Biochemist: The target is 3-isopropylmalate dehydratase.

Target sequence: MKITDLNGQQIEVTDLTAALEQAKYFKDCHHAPPDPVADKRQQAYWTDIYNKLIVLQSKPVDKRNNKQ

Starting nanobody, numbered sequentially: DVQLVESGGGLVQAGGSLRVSCAASGRPLSLYNVGWFRQAPGKEREFVAAIRREGNKTYYADSVKGRFTISRDSAKNTVYLQMNSLKPEDTAVYYCAANDIKYLKGTYSEELYFYWGQGTQVTVSS

Structure prediction before any mutation:
Amino acid sequence: MKITDLNGQQIEVTDLTAALEQAKYFKDCHHAPPDPVADKRQQAYWTDIYNKLIVLQSKPVDKRNNKQ
Amino acid sequence: DVQLVESGGGLVQAGGSLRVSCAASGRPLSLYNVGWFRQAPGKEREFVAAIRREGNKTYYADSVKGRFTISRDSAKNTVYLQMNSLKPEDTAVYYCAANDIKYLKGTYSEELYFYWGQGTQVTVSS
């Protein structure tokens, strides 16, 4: 499964639950020493990633379609 | 925390070769995906190359493919960028960057990298 980031890069998601936890952590991170402009840019990027992963998590997966 | 220090930059003639190094301290660099970025004066920082922690898979910007090689030496806790067939367009400050992301396989968005060195200047004269 893949998402497209704010820069247009397709990013492969190999474990959706773990990726959500990492994105949740990073969307609220701050630089040290403080850099509010960089913080805002970084937080916007990871908030977008997080929201896209939430959408992926809510999509139905039909595992019975082609298996016996 | 991991700290990154770049070295090996300098002045080189067009067509020449140069190797820049990214030495890590505080944590084993084998735990990290590592990338090189560069910024020329008046331009945005751009992706150059990356090496993934798993399997040491490598990725290159189209502008450097076939000329640059990224590699990792875990015993020295260092990542290298071998730059061959250098062009004046390669003139820039080169930054080493790292992240420990396992479950998202992005390579060239700089926002994926959390640890950055201060850069090393590479100047290619015609």

Every structure and binding verdict here comes from prediction rather than measurement.

The first step is K102V/Y108S, in the binder's CDR3 loop. K102 grazes target T14 and Q22, while Y108 rests against target Q9 with a backbone hydrogen bond. Does binding survive intact?

Structural biologist: Yes, predicted binding is about the same. S108 hydrogen-bonds to target Q9, suggesting the ring is dispensable. The starting design remains the parent.

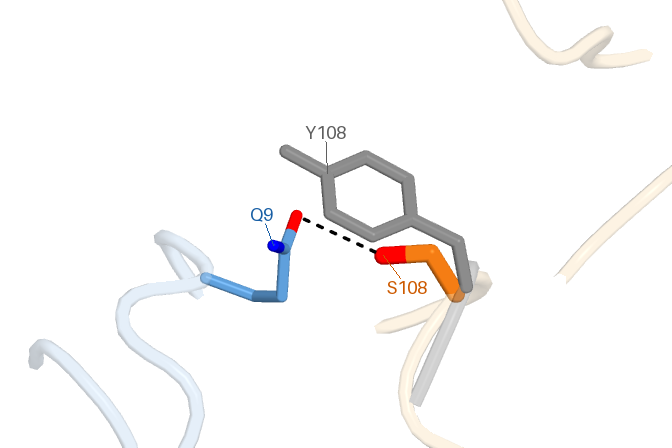
Y108S beside target Q9, with the old side chain gray, the new one orange and target residues blue. Each close-up shows one of several predicted models, with close polar atoms joined by dashes; only those that persist from model to model count as bonds in the text.

Biochemist: Binder I101 touches target W46, and F114 touches target F26 and W46. Does I101L/F114Q show enhanced affinity over the parent?

Structural biologist: Yes, predicted affinity is enhanced, and this becomes the parent. L101 reaches target Q22, F26 and W46, while Q114 keeps only F26. Leucine may fit this aromatic patch better, though neither mutation is tested alone.

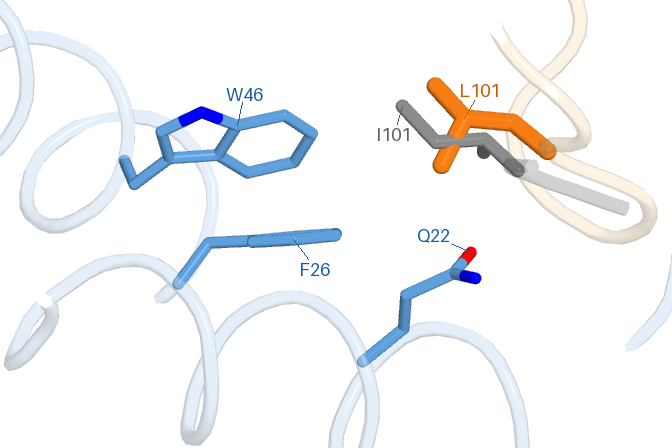
I101L with target Q22, F26 and W46.

Biochemist: Binder L104 nestles among target I11, A19, W46, I49 and L53, and E110 forms a salt bridge with target R41. Should I expect L104D/E110W to boost binding?

Structural biologist: No, expect a steep decline. No reliable binding arrangement emerges. Burying aspartate in a hydrophobic pocket is probably costly, and tryptophan cannot keep the salt bridge.

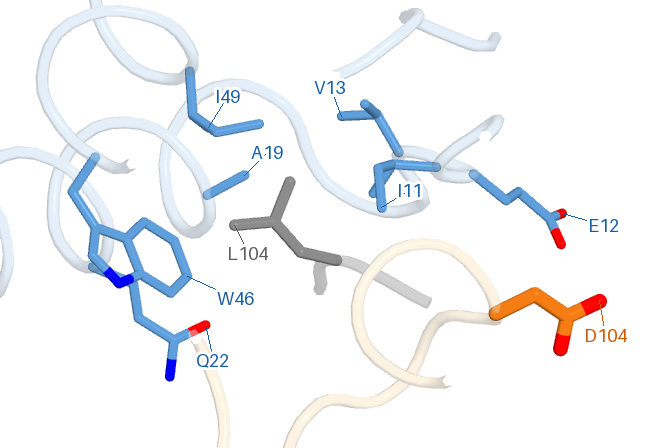
L104D overlaid on the parent's pose, near target I11, A19, W46 and I49.

Biochemist: Binder Y103 pairs backbones with target T14 and lies against D15, A18 and A19. Binder G106 skims target Q10 and I11. Does Y103W/G106K enhance binding?

Structural biologist: No, it greatly reduces predicted binding. W103 adds contacts with target V13, Q22 and W46, but K106 finds no steady partner. Binder L101 loses target F26 and L104 loses target A19, so the added bulk may displace neighbours.

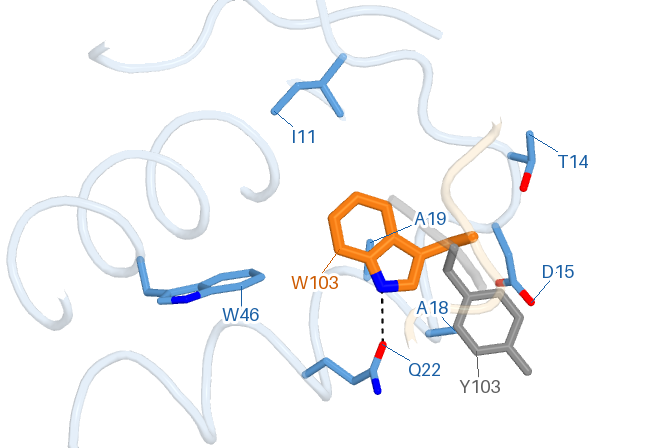
Y103W with target T14, A19, Q22 and W46.

Biochemist: Y103F/L104P changes that same tyrosine and the pocket leucine. Does it make the binder stickier?

Structural biologist: No, it is predicted to be far less sticky, with no convincing placement. Proline may underfill the pocket and distort the backbone pairing on either side.

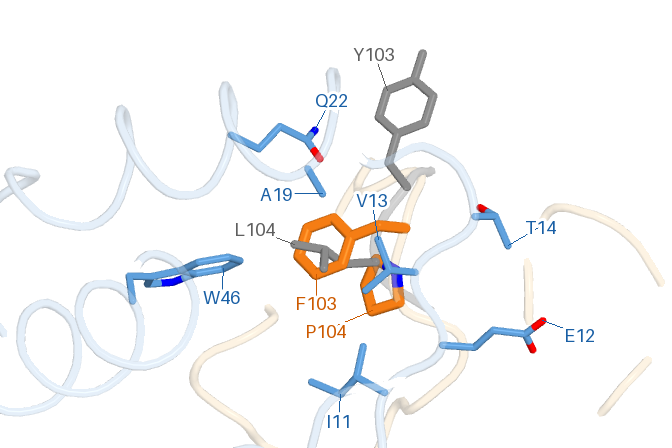
Y103F/L104P with target I11, E12, T14 and W46.

Biochemist: Y103N/G106Y replaces the ring over target A18 and A19 and the glycine near target I11. Does binding survive intact?

Structural biologist: No, modelled binding weakens sharply, and the binder's position becomes uncertain. Asparagine offers the alanines little hydrophobic surface, and tyrosine may not fit where glycine sits.

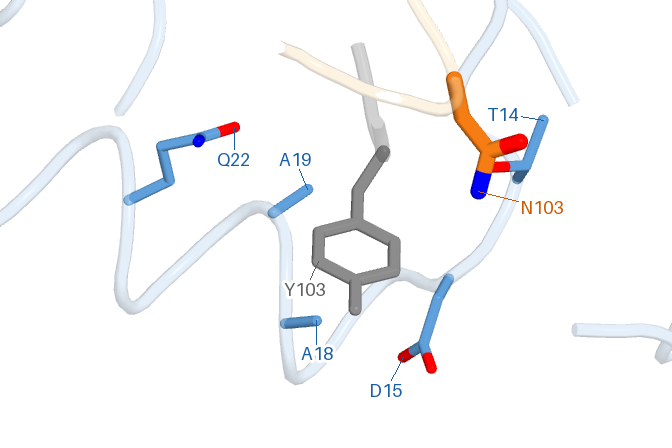
Y103N overlaid on the parent's pose, near target D15, A18 and A19.

Biochemist: At those same two sites, does Y103F/G106S show enhanced affinity?

Structural biologist: No, predicted affinity is diminished. F103 keeps tyrosine's contacts, while S106 hydrogen-bonds to the target's Q10 backbone and touches I11. Binder L104 loses target I49, but the contacts offer no clear explanation. Since phenylalanine allows a defined complex here, proline looks the likelier culprit in Y103F/L104P.

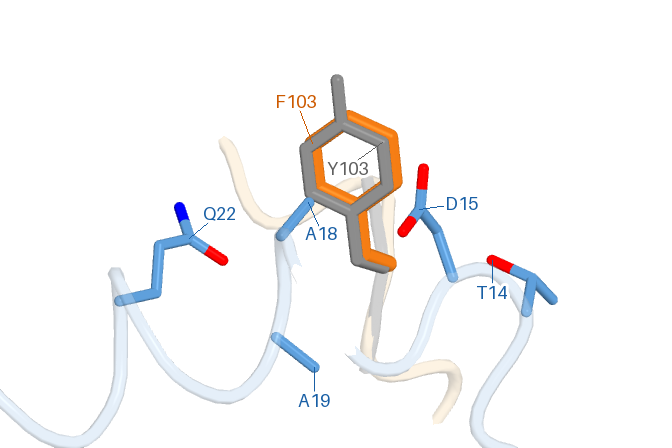
Y103F with target T14, D15, A18 and A19.

Biochemist: Binder Y108 leans on target Q9, and Q114 on target F26. Should I expect Y108L/Q114Y to boost binding?

Structural biologist: No, expect a decline. Both replacements keep those partners, but L101 loses target Q22 and L104 loses target I49, perhaps reflecting a shifted loop.

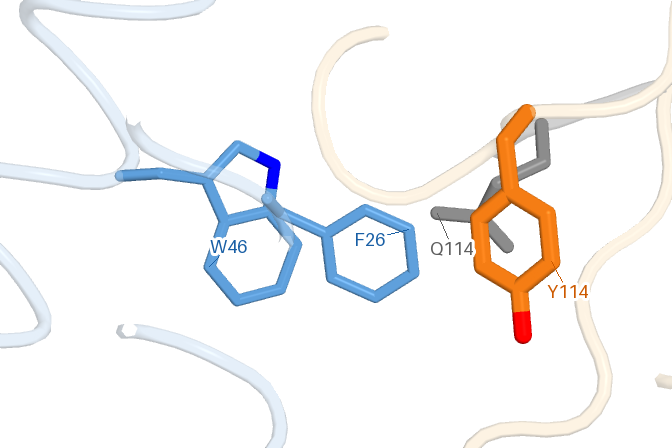
Q114Y with target F26 and W46.

Biochemist: Binder K105 pairs backbones with target E12 and touches T14. Binder E111 hydrogen-bonds to target N7 and W46, touches Y45 and forms a salt bridge with R41. Does K105I/E111D enhance binding?

Structural biologist: No, predicted binding is essentially unaltered, so the parent stays. I105 keeps the backbone pairing, which probably needs no lysine, and D111 still engages target N7, R41 and Y45.

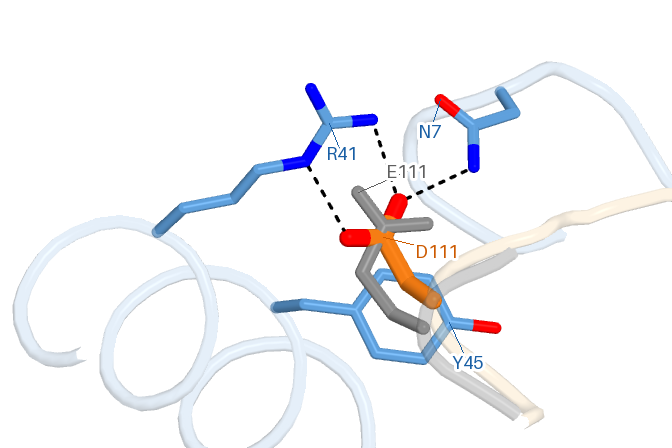
E111D with target N7, R41 and Y45.

Biochemist: G106V/E111Y replaces that glutamate and the glycine beside target Q10 and I11. Is the binder stickier?

Structural biologist: No, much less sticky in the prediction, which yields no trustworthy complex. Valine may restrict a bend that glycine allows, or tyrosine may crowd the polar site around target N7.

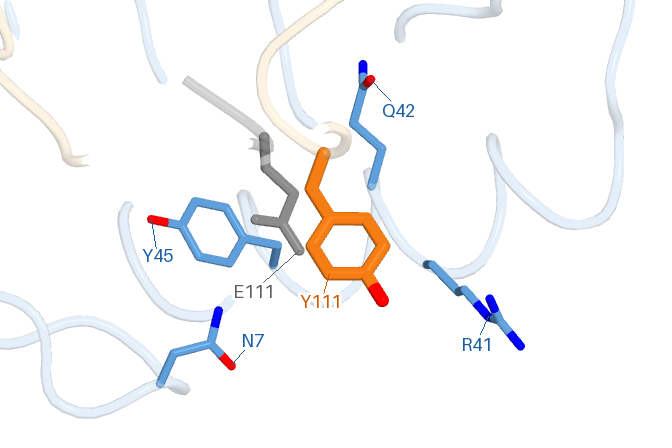
E111Y with target N7, R41, Q42 and Y45.

Biochemist: Binder Y108 touches target Q9, while L112 sits against target I11, Y45 and W46. Does binding survive Y108L/L112W intact?

Structural biologist: No, it is predicted to weaken greatly. Both keep their partners, and W112 adds a hydrogen bond to target Y45. However, backbone bonds rearrange around binder K102 and Y103, and E111 loses its bridge to target R41. The larger ring may push the loop out of place.

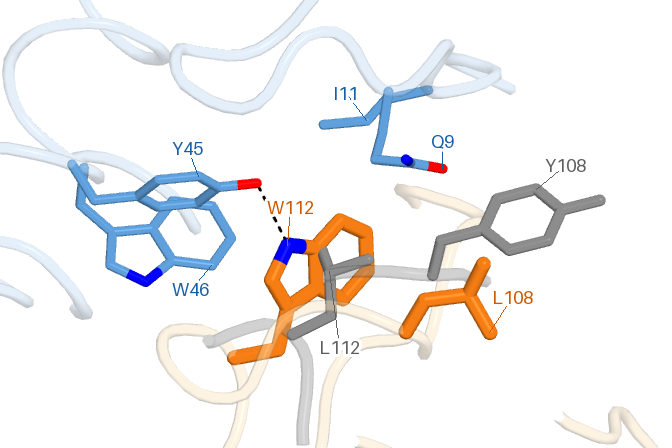
Y108L/L112W with target Q9, I11, Y45 and W46.

Biochemist: Y103L/L112H changes that leucine and the tyrosine paired with target T14. Is affinity enhanced over the parent?

Structural biologist: No, computed affinity is greatly diminished. L103 loses the T14 pairing and bonds to target Q22 instead. H112 hydrogen-bonds to target Y45 but loses I11, and binder L104 loses target A19 and I49. The new bonds apparently cannot compensate.

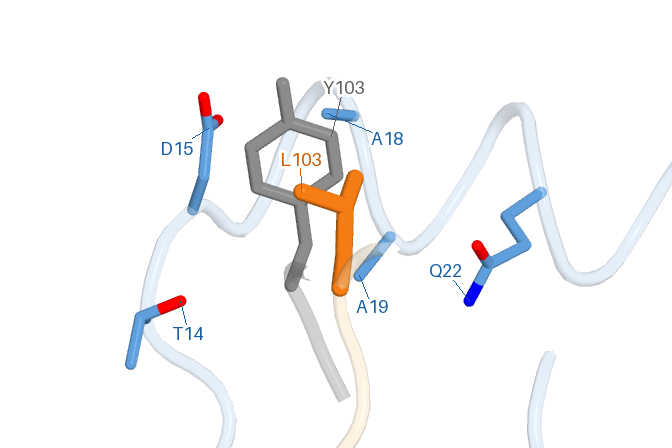
Y103L with target T14, A18, A19 and Q22.

Biochemist: Binder T107 has no steady target contact, while E111 engages target N7, R41, Y45 and W46. Should I expect T107V/E111N to boost binding?

Structural biologist: Yes, a boost is predicted, and this becomes the parent. N111 gives up the salt bridge, keeps the other partners and adds hydrogen bonds to target Q42. Binder E110 also loses target R41, and L104 loses target I49, so those contacts seem dispensable. A neutral amide may suit this site, although V107, still without a partner, could help by shaping the loop.

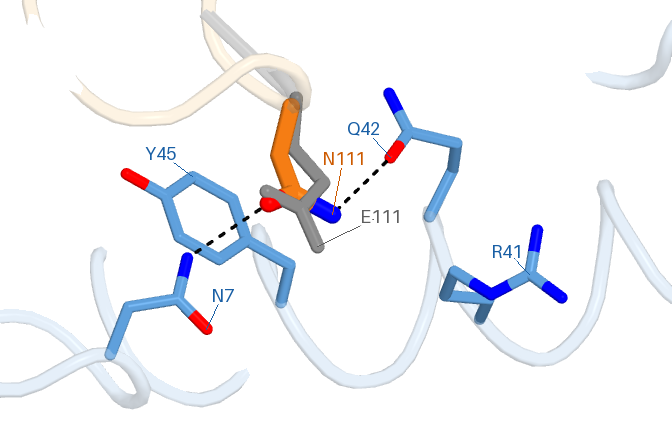
E111N with target N7, R41, Q42 and Y45.

Biochemist: Binder S109 hydrogen-bonds to target D5 and N7 and touches Y45. Binder Y103 still covers target A18 and A19. Does Y103K/S109V enhance binding?

Structural biologist: No, it reduces predicted binding drastically, leaving no dependable structure. Valine lacks serine's hydrogen-bonding hydroxyl, and lysine probably substitutes poorly for a flat ring.

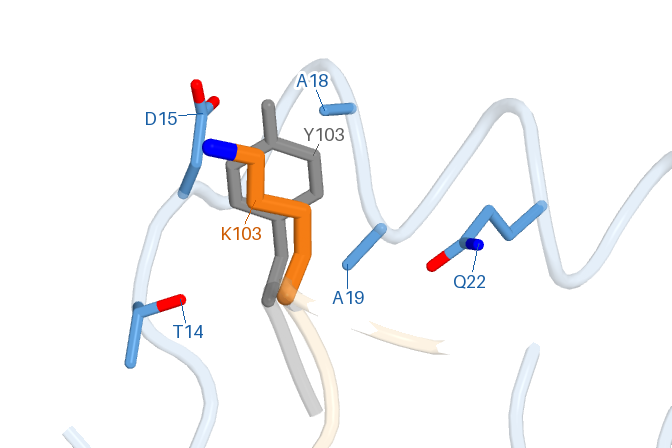
Y103K with target D15, A18 and A19.

Biochemist: Binder L101 now touches target Q22 and W46, and L104 touches target I11, A19, W46 and L53. Does L101M/L104E make the binder stickier?

Structural biologist: No, far less sticky by prediction, with no settled placement. As with aspartate, charge in the hydrophobic pocket is the likely problem, though methionine's share is unknown.

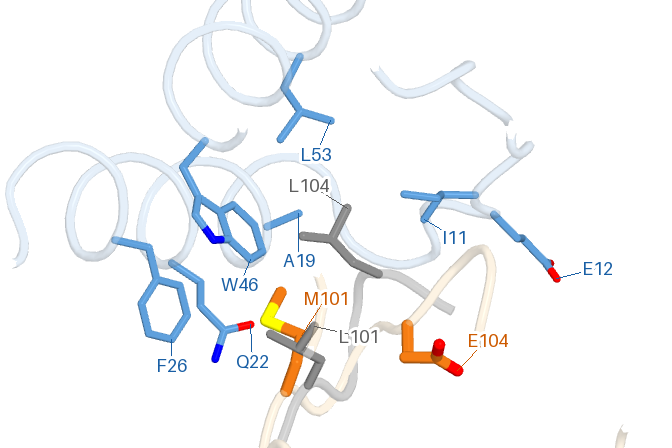
L101M/L104E overlaid on the parent's pose, near target I11, A19, Q22, W46 and L53.

Biochemist: Binder N111 bonds to target N7, Q42 and W46, and Q114 touches target F26. Does binding survive N111S/Q114W intact?

Structural biologist: No, predicted binding weakens. W114 spreads across target F26, C29, H30, H31 and Q42, but S111 retains only target Y45 and W46. The lost hydrogen bonds may outweigh the extra packing.

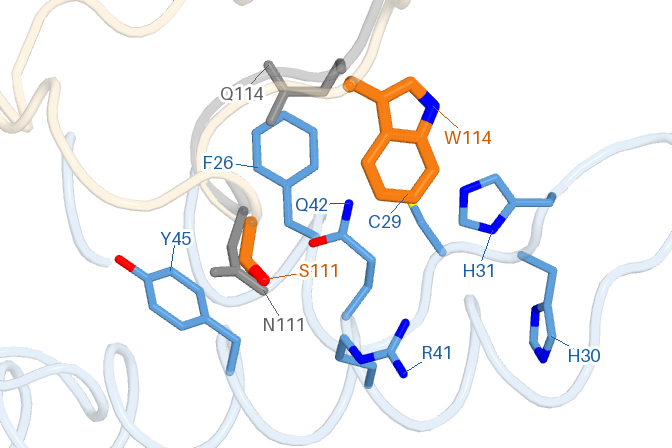
N111S/Q114W with target F26, H30, H31, Q42 and Y45.

Biochemist: Binder S109 bonds to target D5 and N7, and L112 rests on target Y45 and W46. Does S109T/L112I show enhanced affinity?

Structural biologist: No, predicted affinity is severely diminished, and no credible complex forms. Both mutations preserve chemical character but add a branch next to the backbone, which these sites may lack room for.

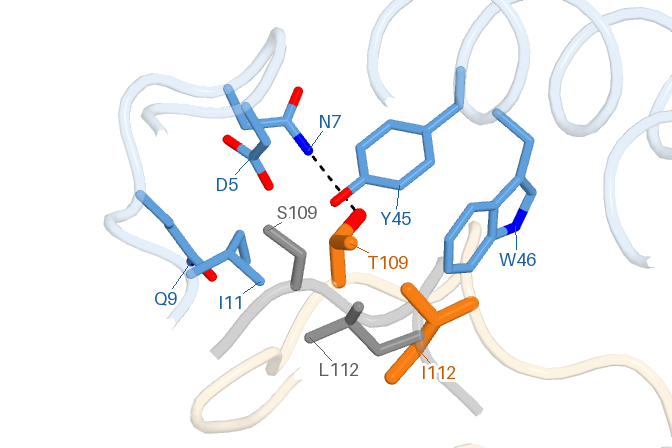
S109T/L112I with target D5, N7, Y45 and W46.

Biochemist: Which design is best overall?

Structural biologist: The one carrying I101L/T107V/E111N/F114Q. It is predicted to bind far better than the start, with a confidently modelled interface.

Final sequence: DVQLVESGGGLVQAGGSLRVSCAASGRPLSLYNVGWFRQAPGKEREFVAAIRREGNKTYYADSVKGRFTISRDSAKNTVYLQMNSLKPEDTAVYYCAANDLKYLKGVYSENLYQYWGQGTQVTVSS

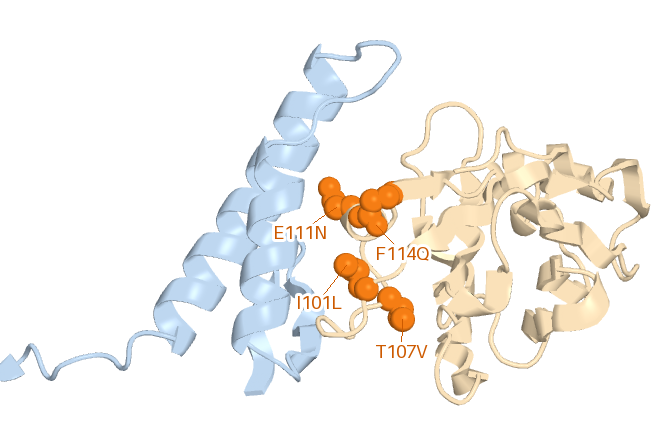
The final complex, with the target pale blue, the binder pale orange and side chains differing from the start as orange spheres.

Biochemist: What does this target want from a binder?

Structural biologist: The predictions favor a CDR3 with leucines at 101, 104 and 112 gathered around target W46. They also favor tyrosine at 103 over target A18 and A19, with the backbones of binder 103 and 105 paired to target T14 and E12.

On the polar side, they favor serine at 109 for target D5 and N7, and asparagine at 111 for target N7 and Q42. The best design keeps glycine at 106 and has valine at 107 and glutamine at 114. Binder positions 102, 105 and 108 each tolerate at least one replacement.

Because the mutations come in pairs, individual preferences remain inferences. Still, the predictions argue against charge or proline at 104, replacing Y103, enlarging G106, rings at 111 or 112, and branching next to the backbone at 109 and 112. Preserving the loop's fit appears to matter more than adding contacts with larger side chains.